# Mutations in an antibody Fv modelled against a cytochrome C Planctomycete-type domain-containing protein

Target, from Roseimicrobium sp. ORNL1 (possibly a single domain of the protein): MAPLNSYADVQALLDTFVANNNVPINLAPHRAFWKTMTYQEFITGNIPRVEDPDTGNPLKVLVVNDSKNSNLIMSLSGTPGTIFDPNTGSIGQMPPSGPFMDPADIARIADWIDRGCPNN

Starting Fv: VH: EVQLLESGGGLVQPGGSLRLSCAASGFTVGSYKMSWVRQAPGKGLEWVSAITGNGRSIYYADSVKGRFTISRDNSKNTLYLQMNSLRAEDTAVYYCVKHRKIGFGGTGGDKESWGRGTTVTVSS VL: QSVLTQPPSVSEAPGQRVTIACSGSSSNIGSKFVSWYQQLPGKAPTLLIYYTSFRPSGVSDRFSGSKSGTSASLAISGLQSEDEADYYCAARDSSLDGIVFGGGTKVTVL

In silico complex, binder last:
């Protein structure tokens, strides 16, 4: 699989997933935030209109160079023990109605994050 | 269909104890944040306590800290509120609340649900 | 005394618009999302608005929420007799580490 090299590549991957699986993204409070956030907002900012339901704190979209602690990755993966855990989490795995993103595509986004979120 | 059935309310003297139960059906208690909210006669709503689905975060209103304990038993699909050292100001209808998951859109029908409540009266 | 302040009552004629104010502080409304609850007489409350301005499925678009600074507002347009109820605002409060409610507002349809 070709690596992702830009924010546009990440946006396209997310758009394709939503379209191919008929994800009702406009009904989610955060909507398709990757379509409206700038690159800088995406890599440094918070998921809009959402907070950690357990603490009330904002949720960063991602942590540059640290995909495993990035909420984008944990939410798509449903990481056990987190607020995104499909069994016990207060948010659950995204999208809540499924189907969930292919682990290979999640790994492509994680690799992009771990390489410093290049924007070529 | 989600249902929440509270029980265990009653008349108790000050300093006494009660254990409220909330039997849940139509969902798994351990998958959702659950709360107790109370309403004194003729008064407004007051949040009492909450527990997260994984059980690791538990919160109490200052007015009940040290006296009340929220817990759950996943094998019985039941939420509890142990109330000790009861005072007259604890007199209220106590509601069990199932919160919705935050990322749930309008599809699938996941909703915040409240029980009908159970009445606690603390009186001499 | 409620942490969040609401007027005790508001009233308007059928078909009109009514707004309910909810005043808080920087530790609650100023930094946290606002929820609104409707409580019909003799019933348990139901969630009307979450995340300040979003409606759960099944809630009429006649209801809308907003906030500015440390104050939130619920608007009811096209007022109907079934809207007669008590309405409560709620928010997380970072100073109290919990949820705080307003004192409630009784809406009367004239």
């Amino acid at each position: 699989m070709a690596p992702l090299n830009s924010y546009a590549d990440v946006q396209a991957l997310l758009d394709t997933f939503v379209a191919n699986n008929n994800v009702p993204i406009n009904l989610a409070p955060h909507r398709a935030f990757w379509k409206t956030m700038t690159y800088q907002e995406f890599i440094t900012g918070n998921i809009p209109r959402v907070e950690d339901p357990d603490t009330g704190n904002p949720l960063k979209v991602l942590v540059v160079n640290d995909s495993k602690n990035s909420n984008l990755i944990m939410s798509l993966s449903g990481t056990p023990g987190t607020i995104f855990d499909p069994n016990t989490g207060s948010i659950g795995q995204m999208p809540p109605s499924g189907p969930f993103m292919d682990p290979a595509d999640i790994a492509r986004i994680a690799d992009w994050i771990d390489r410093g979120c290049p924007n070529n | 269909e989600v249902q929440l059935l509270e029980s265990g309310g009653g008349l108790v003297q000050p300093g006494g104890s009660l254990r409220l139960s909330c039997a849940a059906s139509g969902f798994t208690v351990g998958s959702y944040k659950m709360s107790w909210v109370r309403q004194a006669p003729g008064k407004g709503l007051e949040w009492v306590s909450a527990i997260t689905g994984n059980g690791r975060s538990i919160y109490y209103a200052d007015s009940v800290k040290g006296r009340f304990t929220i817990s759950r038993d996943n094998s019985k699909n039941t939420l509890y509120l142990q109330m000790n050292s009861l005072r007259a100001e604890d007199t209220a209808v106590y509601y069990c609340v199932k919160h919705r998951k935050i990322g749930f859109g309008g599809t699938g029908g996941d909703k915040e649900s409240w029980g009908r409540g159970t009445t606690v009266t603390v009186s001499s | 005394q409620s942490v969040l302040t609401q007027p005790p009552s508001v009233s308007e004629a059928p078909g009109q618009r009514v707004t309910i104010a909810c005043s808080g502080s920087s530790s609650n409304i100023g930094s946290k999302f606002v929820s609104w609850y409707q409580q019909l007489p003799g019933k348990a409350p139901t969630l009307l608005i979450y995340y300040t301005s979003f409606r759960p499925s099944g809630v009429s678009d006649r209801f809308s929420g907003s906030k500015s600074g440390t104050s939130a507002s619920l608007a009811i347009s096209g007022l109907q007799s079934e809207d007669e109820a008590d309405y409560y605002c709620a928010a997380r409060d970072s100073s109290l580490d919990g949820i705080v409610f307003g004192g409630g507002t009784k809406v009367t349809v004239l």

The prefixes H: and L: mark the antibody's heavy and light chains, and unprefixed residues belong to the target. Numbering runs sequentially along each chain and follows no antibody scheme. All structures and outcomes here were computed, and no affinity was measured.

The site consisted mostly of loops. The stretch from Arg49 to Gly56 was met by both antibody chains, the stretch from Asn87 to Pro96 by the heavy chain, and Pro29 by CDR-L2. The starting hydrogen bonds went to the target's backbone. Each design was made from, and compared with, the best so far, called the working design.

## 1. H:G103M + L:R92F

This pair underperformed the starting Fv in silico and was not kept. H:Gly103 in CDR-H3 had grazed Ile91, Met94 and Pro96, while L:Arg92 in CDR-L3 had lain against Thr55 and hydrogen-bonded to the backbone of Asp54 and Thr55. The variant could not be placed reliably on the target. A phenyl ring cannot donate arginine's hydrogen bonds, and methionine may have crowded the glycine site, but the two effects were not separated.

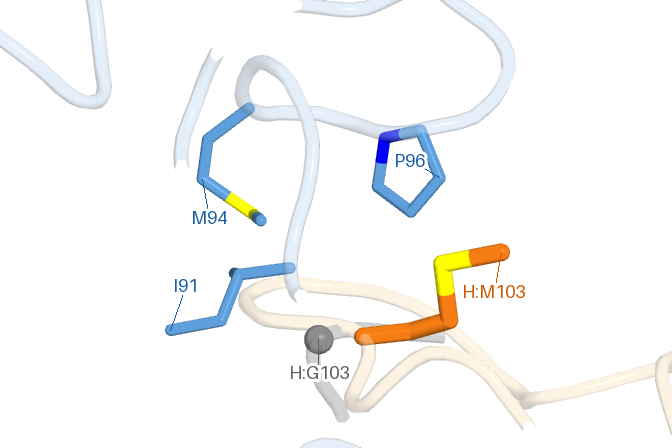
H:G103M beside Ile91, Met94 and Pro96, with the old side chain in gray, the new one in orange and target residues in blue. Here and below, any dashes link polar atoms that lie close in one sampled model; a bond that most other predictions lack is treated as absent in the text.

## 2. H:G53R

H:G53R was predicted to bind much more weakly, and the starting Fv remained the working design. H:Gly53 in CDR-H2 had only brushed Thr88, and no dependable complex emerged with arginine there. Since this was the sole mutation, the position appeared to lack room for a long side chain, or to need a backbone shape that suits glycine.

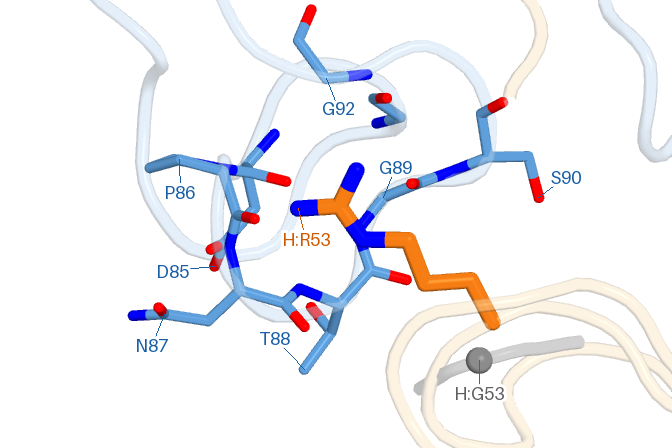
H:G53R laid onto the earlier design's pose, near Ile83, Asp85 to Ser90 and Gly92.

## 3. H:K33S + L:Y50L

The combination was computed to be unfavorable and was dropped. H:Lys33 in CDR-H1 had hydrogen-bonded to the backbone of Pro53, which serine would probably be too short to reach. The framework residue L:Tyr50 had made no consistent target contact, though it might have supported nearby loops. The variant's binding mode was uncertain, and either mutation could have been responsible.

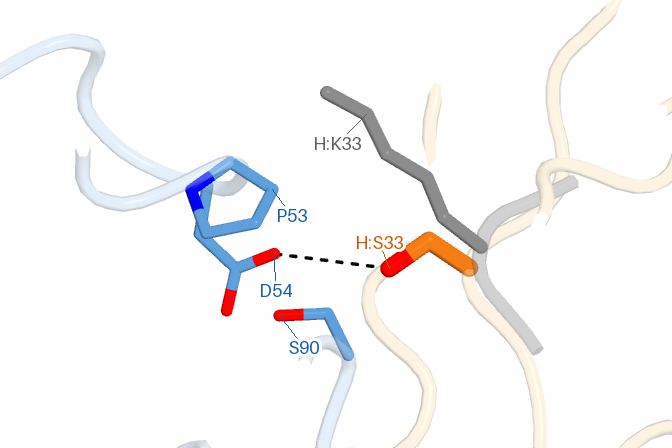
H:K33S with Pro53, Asp54 and Ser90.

## 4. H:T52G + L:Y51T

These mutations gave a predicted loss and were not carried forward. H:Thr52 in CDR-H2 had rested against Asp54, and L:Tyr51 in CDR-L2 against Pro29 and Val50. The model found no convincing placement for the variant. Both changes removed side-chain bulk, plausibly leaving the target's loops less well covered.

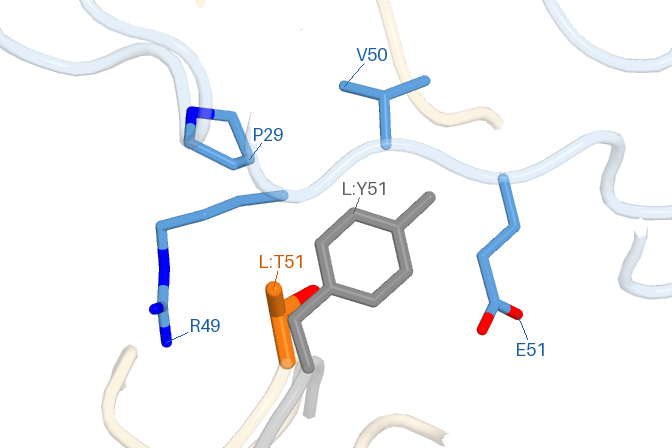
L:Y51T with Pro29, Arg49, Val50 and Glu51.

## 5. H:T52G + L:R92M

This design was predicted to bind far worse, so the starting Fv stayed in place. Both original residues had engaged the turn at Asp54 and Thr55. Glycine offers no side chain to pack, and methionine keeps much of arginine's length without its charge or hydrogen-bond donors. Weakening both holds on that turn may explain the result, although no trustworthy structure was obtained to show it.

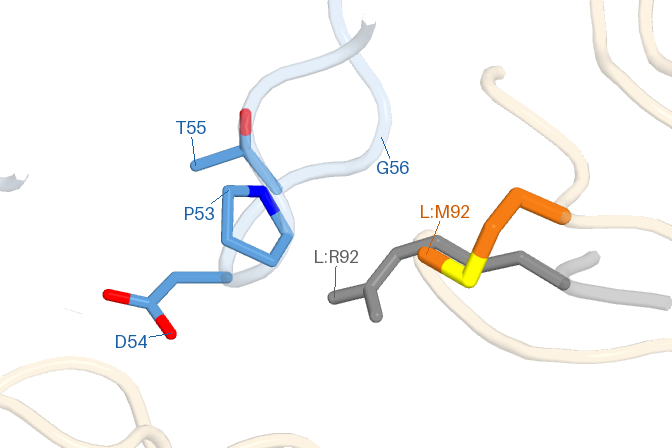
L:R92M with Pro53, Asp54, Thr55 and Gly56.

## 6. H:S31H + L:I99W

The pair outperformed the starting Fv in silico and became the working design. In CDR-H1, H:Ser31 had hydrogen-bonded to the backbone of Asn87. H:His31 packed against that residue instead, while H:Lys101 picked up a bond to its backbone. In CDR-L3, L:Ile99 had made no lasting contact, whereas the larger L:Trp99 reached Asp54. The rings apparently added contact surface while Asn87 kept a hydrogen-bond partner, though neither mutation was tested alone.

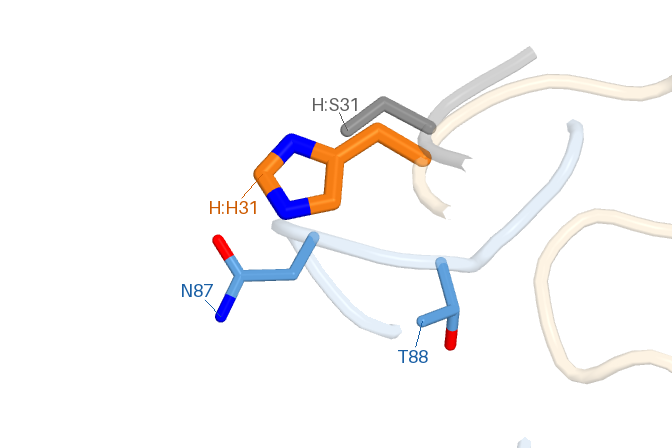
H:S31H with Asn87 and Thr88.

## 7. H:T107S

H:T107S left predicted binding essentially unchanged and was not adopted. H:Thr107 in CDR-H3 had no persistent target contact, and H:Ser107 came only marginally into contact with Leu27. Removing a methyl group at this peripheral position seemed to matter little.

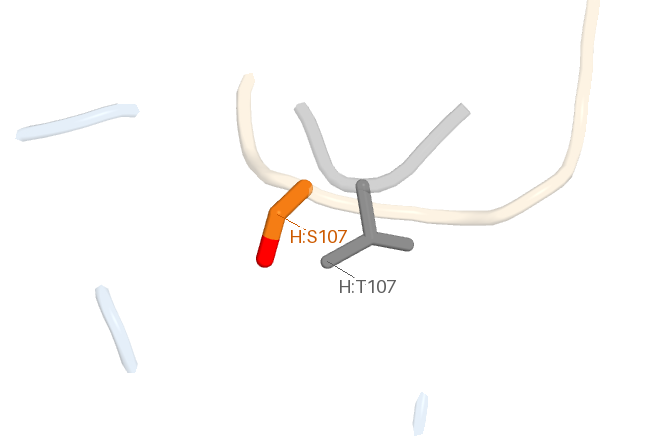
H:T107S, with no target residue close enough to be drawn.

## 8. H:G103D + L:F54S

This combination underperformed in silico and was set aside. H:Gly103 had lightly touched Ile91 and Met94, and L:Phe54 in CDR-L2 had packed against Pro29 and Arg31. Neither replacement held a stable contact, and new packing of H:Ile102 on Ile91 did not compensate. Aspartate is a poor match for nonpolar neighbors, and serine was probably too small to cover Pro29, so both may have contributed.

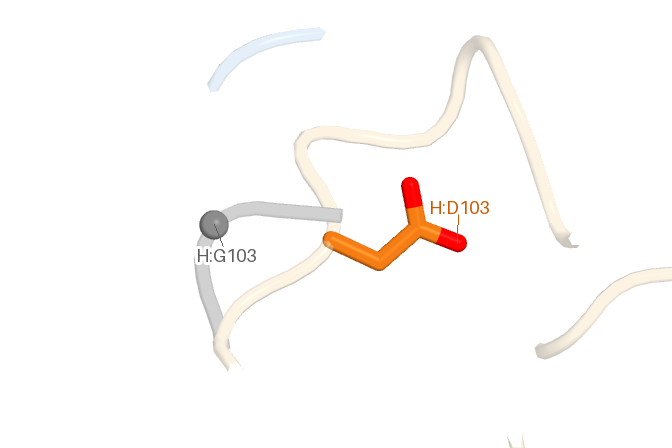
H:G103D with the old binder laid onto the new pose and no target residue close enough to be drawn.

## 9. H:G53R + L:K32Y

A large predicted loss followed these mutations, and the working design stood. H:Gly53 had sat at the edge of Thr88, and L:Lys32 in CDR-L1 had packed on Gly56 and hydrogen-bonded to its backbone. The variant's position on the target was unresolved. Because H:G53R alone had caused a large predicted loss in design 2, little could be concluded about the tyrosine.

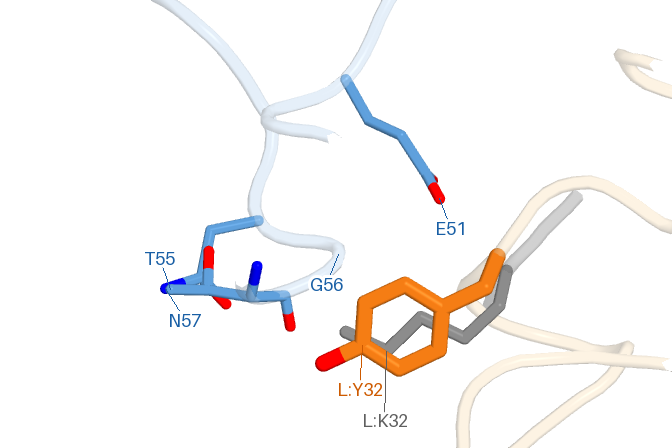
L:K32Y laid onto the earlier design's pose, with Glu51, Thr55, Gly56 and Asn57.

## 10. L:F33L

L:F33L was predicted to bind much more tightly and joined H:S31H + L:I99W in the working design. L:Phe33 in CDR-L1 had lain across Arg49, Val50 and Glu51. Leucine gave up Arg49, kept the other contacts and formed a hydrogen bond from its own backbone to Glu51. Nearby, L:Tyr51 gained packing on Glu51, and L:Arg92 on Gly56. The smaller, still nonpolar side chain probably let the light chain settle closer against this loop.

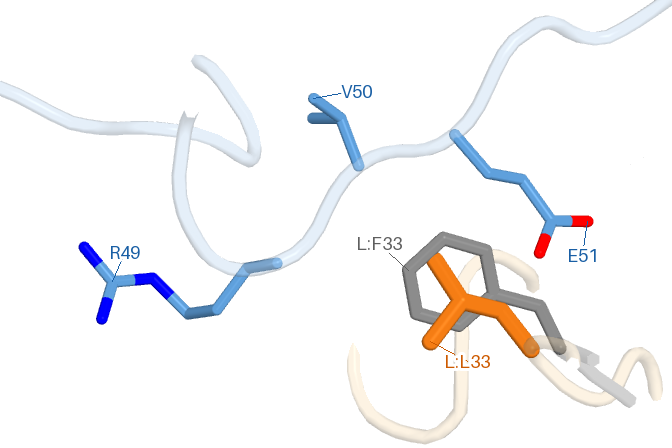
L:F33L with Arg49, Val50 and Glu51.

## 11. H:G106I + L:R92S

These changes were computed to be strongly unfavorable and were discarded. H:Ile106 in CDR-H3 packed against Leu27, which glycine had only skimmed. L:Ser92, however, merely grazed Glu51, Thr55 and Gly56, losing arginine's packing and its bond to the Asp54 backbone. Elsewhere, L:Lys32 gained a hydrogen bond to Asn57, and H:Asn54 lost its packing on Thr88. Removal of the arginine was a likely cause, consistent with designs 1 and 5, although it was never replaced on its own.

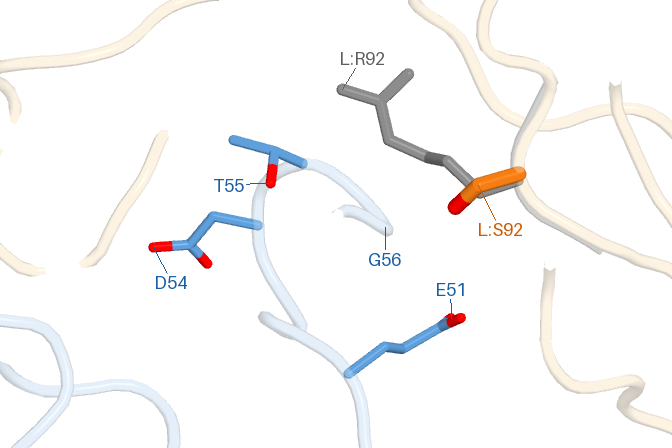
L:R92S with Glu51, Asp54, Thr55 and Gly56.

## 12. H:I102L + L:F54V

This pair produced a predicted gain, and both mutations entered the working design. Like the isoleucine before it, H:Leu102 in CDR-H3 packed on Pro53 and shared a backbone hydrogen bond with Ser90. L:Val54 kept the contact that phenylalanine had made with Pro29, and H:Thr107 now packed against Leu27. Such similar contacts did not clearly explain the gain, and neither mutation could be credited individually.

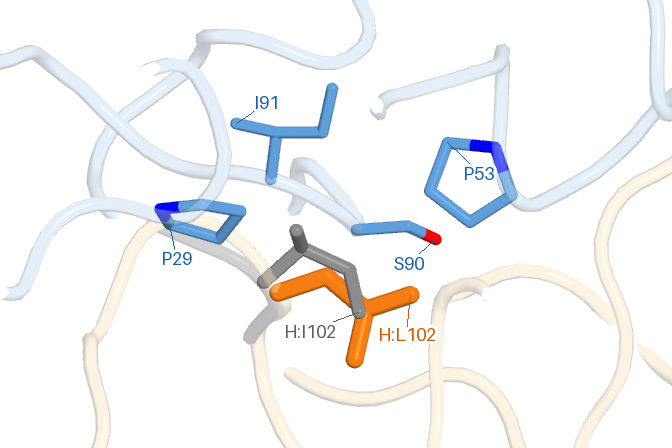
H:I102L with Pro29, Pro53, Ser90 and Ile91.

## 13. L:V54E

L:V54E was computed to be about neutral, and valine was retained. Glutamate preserved the packing on Pro29 and added salt bridges to Arg31 and Arg49, while H:Thr107 lost its contact with Leu27. Surface salt bridges often yield little because the charges must shed water to pair. That cost, or the lost packing, may have cancelled any benefit.

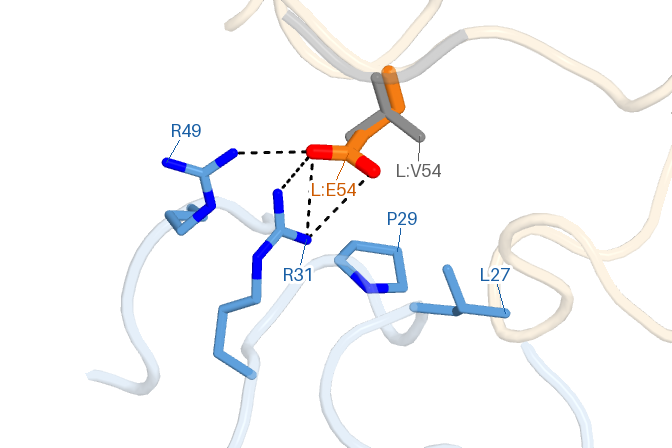
L:V54E with Leu27, Pro29, Arg31 and Arg49.

## 14. H:R56K + L:Y51N

The variant was predicted to bind far more weakly and was not kept. In CDR-H2, lysine at H:56 only brushed Gly81, as arginine had. L:Tyr51 had packed on Pro29, Val50 and Glu51 and hydrogen-bonded to the Glu51 backbone, whereas L:Asn51 made only a bond to the Arg49 backbone. Losing the ring was the more plausible cause, in line with design 4, though the mutations were not separated.

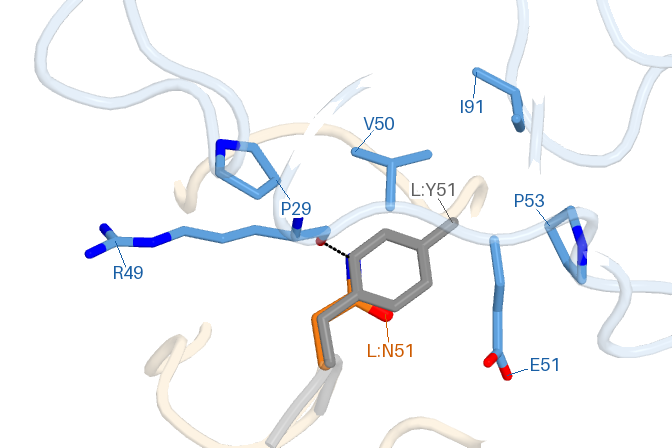
L:Y51N with Pro29, Arg49, Val50, Glu51, Pro53 and Ile91.

## 15. H:F104W + L:L33Y

This design underperformed by a wide margin in silico and was not adopted. H:Phe104 in CDR-H3 had packed on Pro96, and tryptophan extended this to Val23, Ile25, Ala28, Met94 and Pro95. L:Tyr33 kept leucine's contacts and added packing on Arg49 and a bond to its backbone, while L:Lys32 bonded to the Gly56 backbone. However, H:Gly103 lost a backbone hydrogen bond with Ile91, and H:Thr107 left Leu27. The larger rings may have displaced CDR-H3 or strained the fit despite touching more of the target. Design 10 had also favored leucine over a ring at L:33.

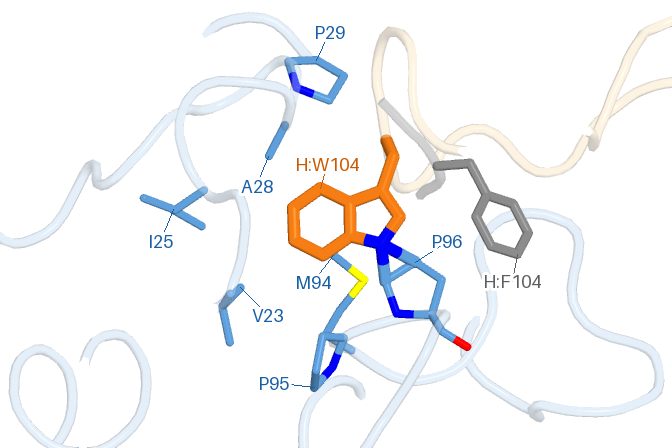
H:F104W with Val23, Ile25, Ala28, Pro29, Met94, Pro95 and Pro96.

## The resulting design

The best design overall was design 12, carrying H:S31H + H:I102L + L:F33L + L:F54V + L:I99W. It was predicted to bind far better than the starting Fv, and its interface was modelled with confidence.

Final Fv: VH: EVQLLESGGGLVQPGGSLRLSCAASGFTVGHYKMSWVRQAPGKGLEWVSAITGNGRSIYYADSVKGRFTISRDNSKNTLYLQMNSLRAEDTAVYYCVKHRKLGFGGTGGDKESWGRGTTVTVSS VL: QSVLTQPPSVSEAPGQRVTIACSGSSSNIGSKLVSWYQQLPGKAPTLLIYYTSVRPSGVSDRFSGSKSGTSASLAISGLQSEDEADYYCAARDSSLDGWVFGGGTKVTVL

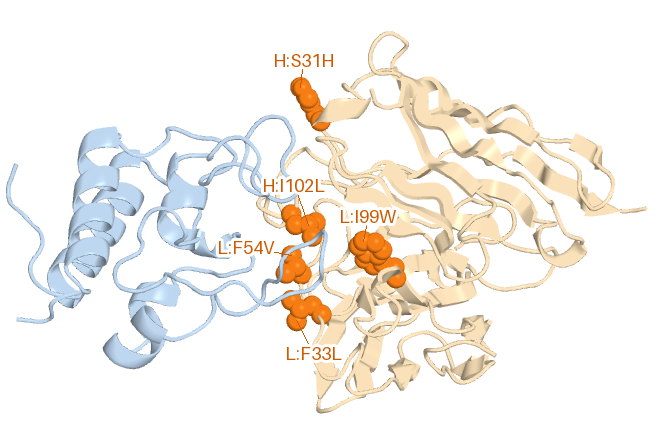
The whole final complex, with the target in pale blue, the binder in pale orange and side chains that differ from the start as orange spheres.

## What the predictions favored against this target

The predictions favored close packing on the target's loops and hydrogen bonds to their backbone. Along Val50 to Gly56, the clearest preference was for a medium-sized aliphatic residue, leucine, at L:33. The best design also had an aromatic ring with a hydroxyl at L:Tyr51, long cationic donors at L:Arg92 and H:Lys33, and packing on Asp54 from H:Thr52 and L:Trp99, although the evidence for these came from paired mutations.

Along Asn87 to Pro96, the favored arrangement placed H:His31 against Asn87, with H:Lys101 bonding to the backbone of Asn87 and Gly89. H:Leu102 and H:Gly103 paired with the backbone of Ser90 and Ile91, and H:Phe104 covered Pro96. At L:54, valine and glutamate both reached Pro29 and served about equally well.

The predictions argued against arginine at H:53 and, less directly, against replacing H:Gly103, shrinking L:Tyr51, removing L:Arg92, or enlarging H:104 and L:33 together. Extra salt bridges and broader contact did not by themselves improve predicted binding.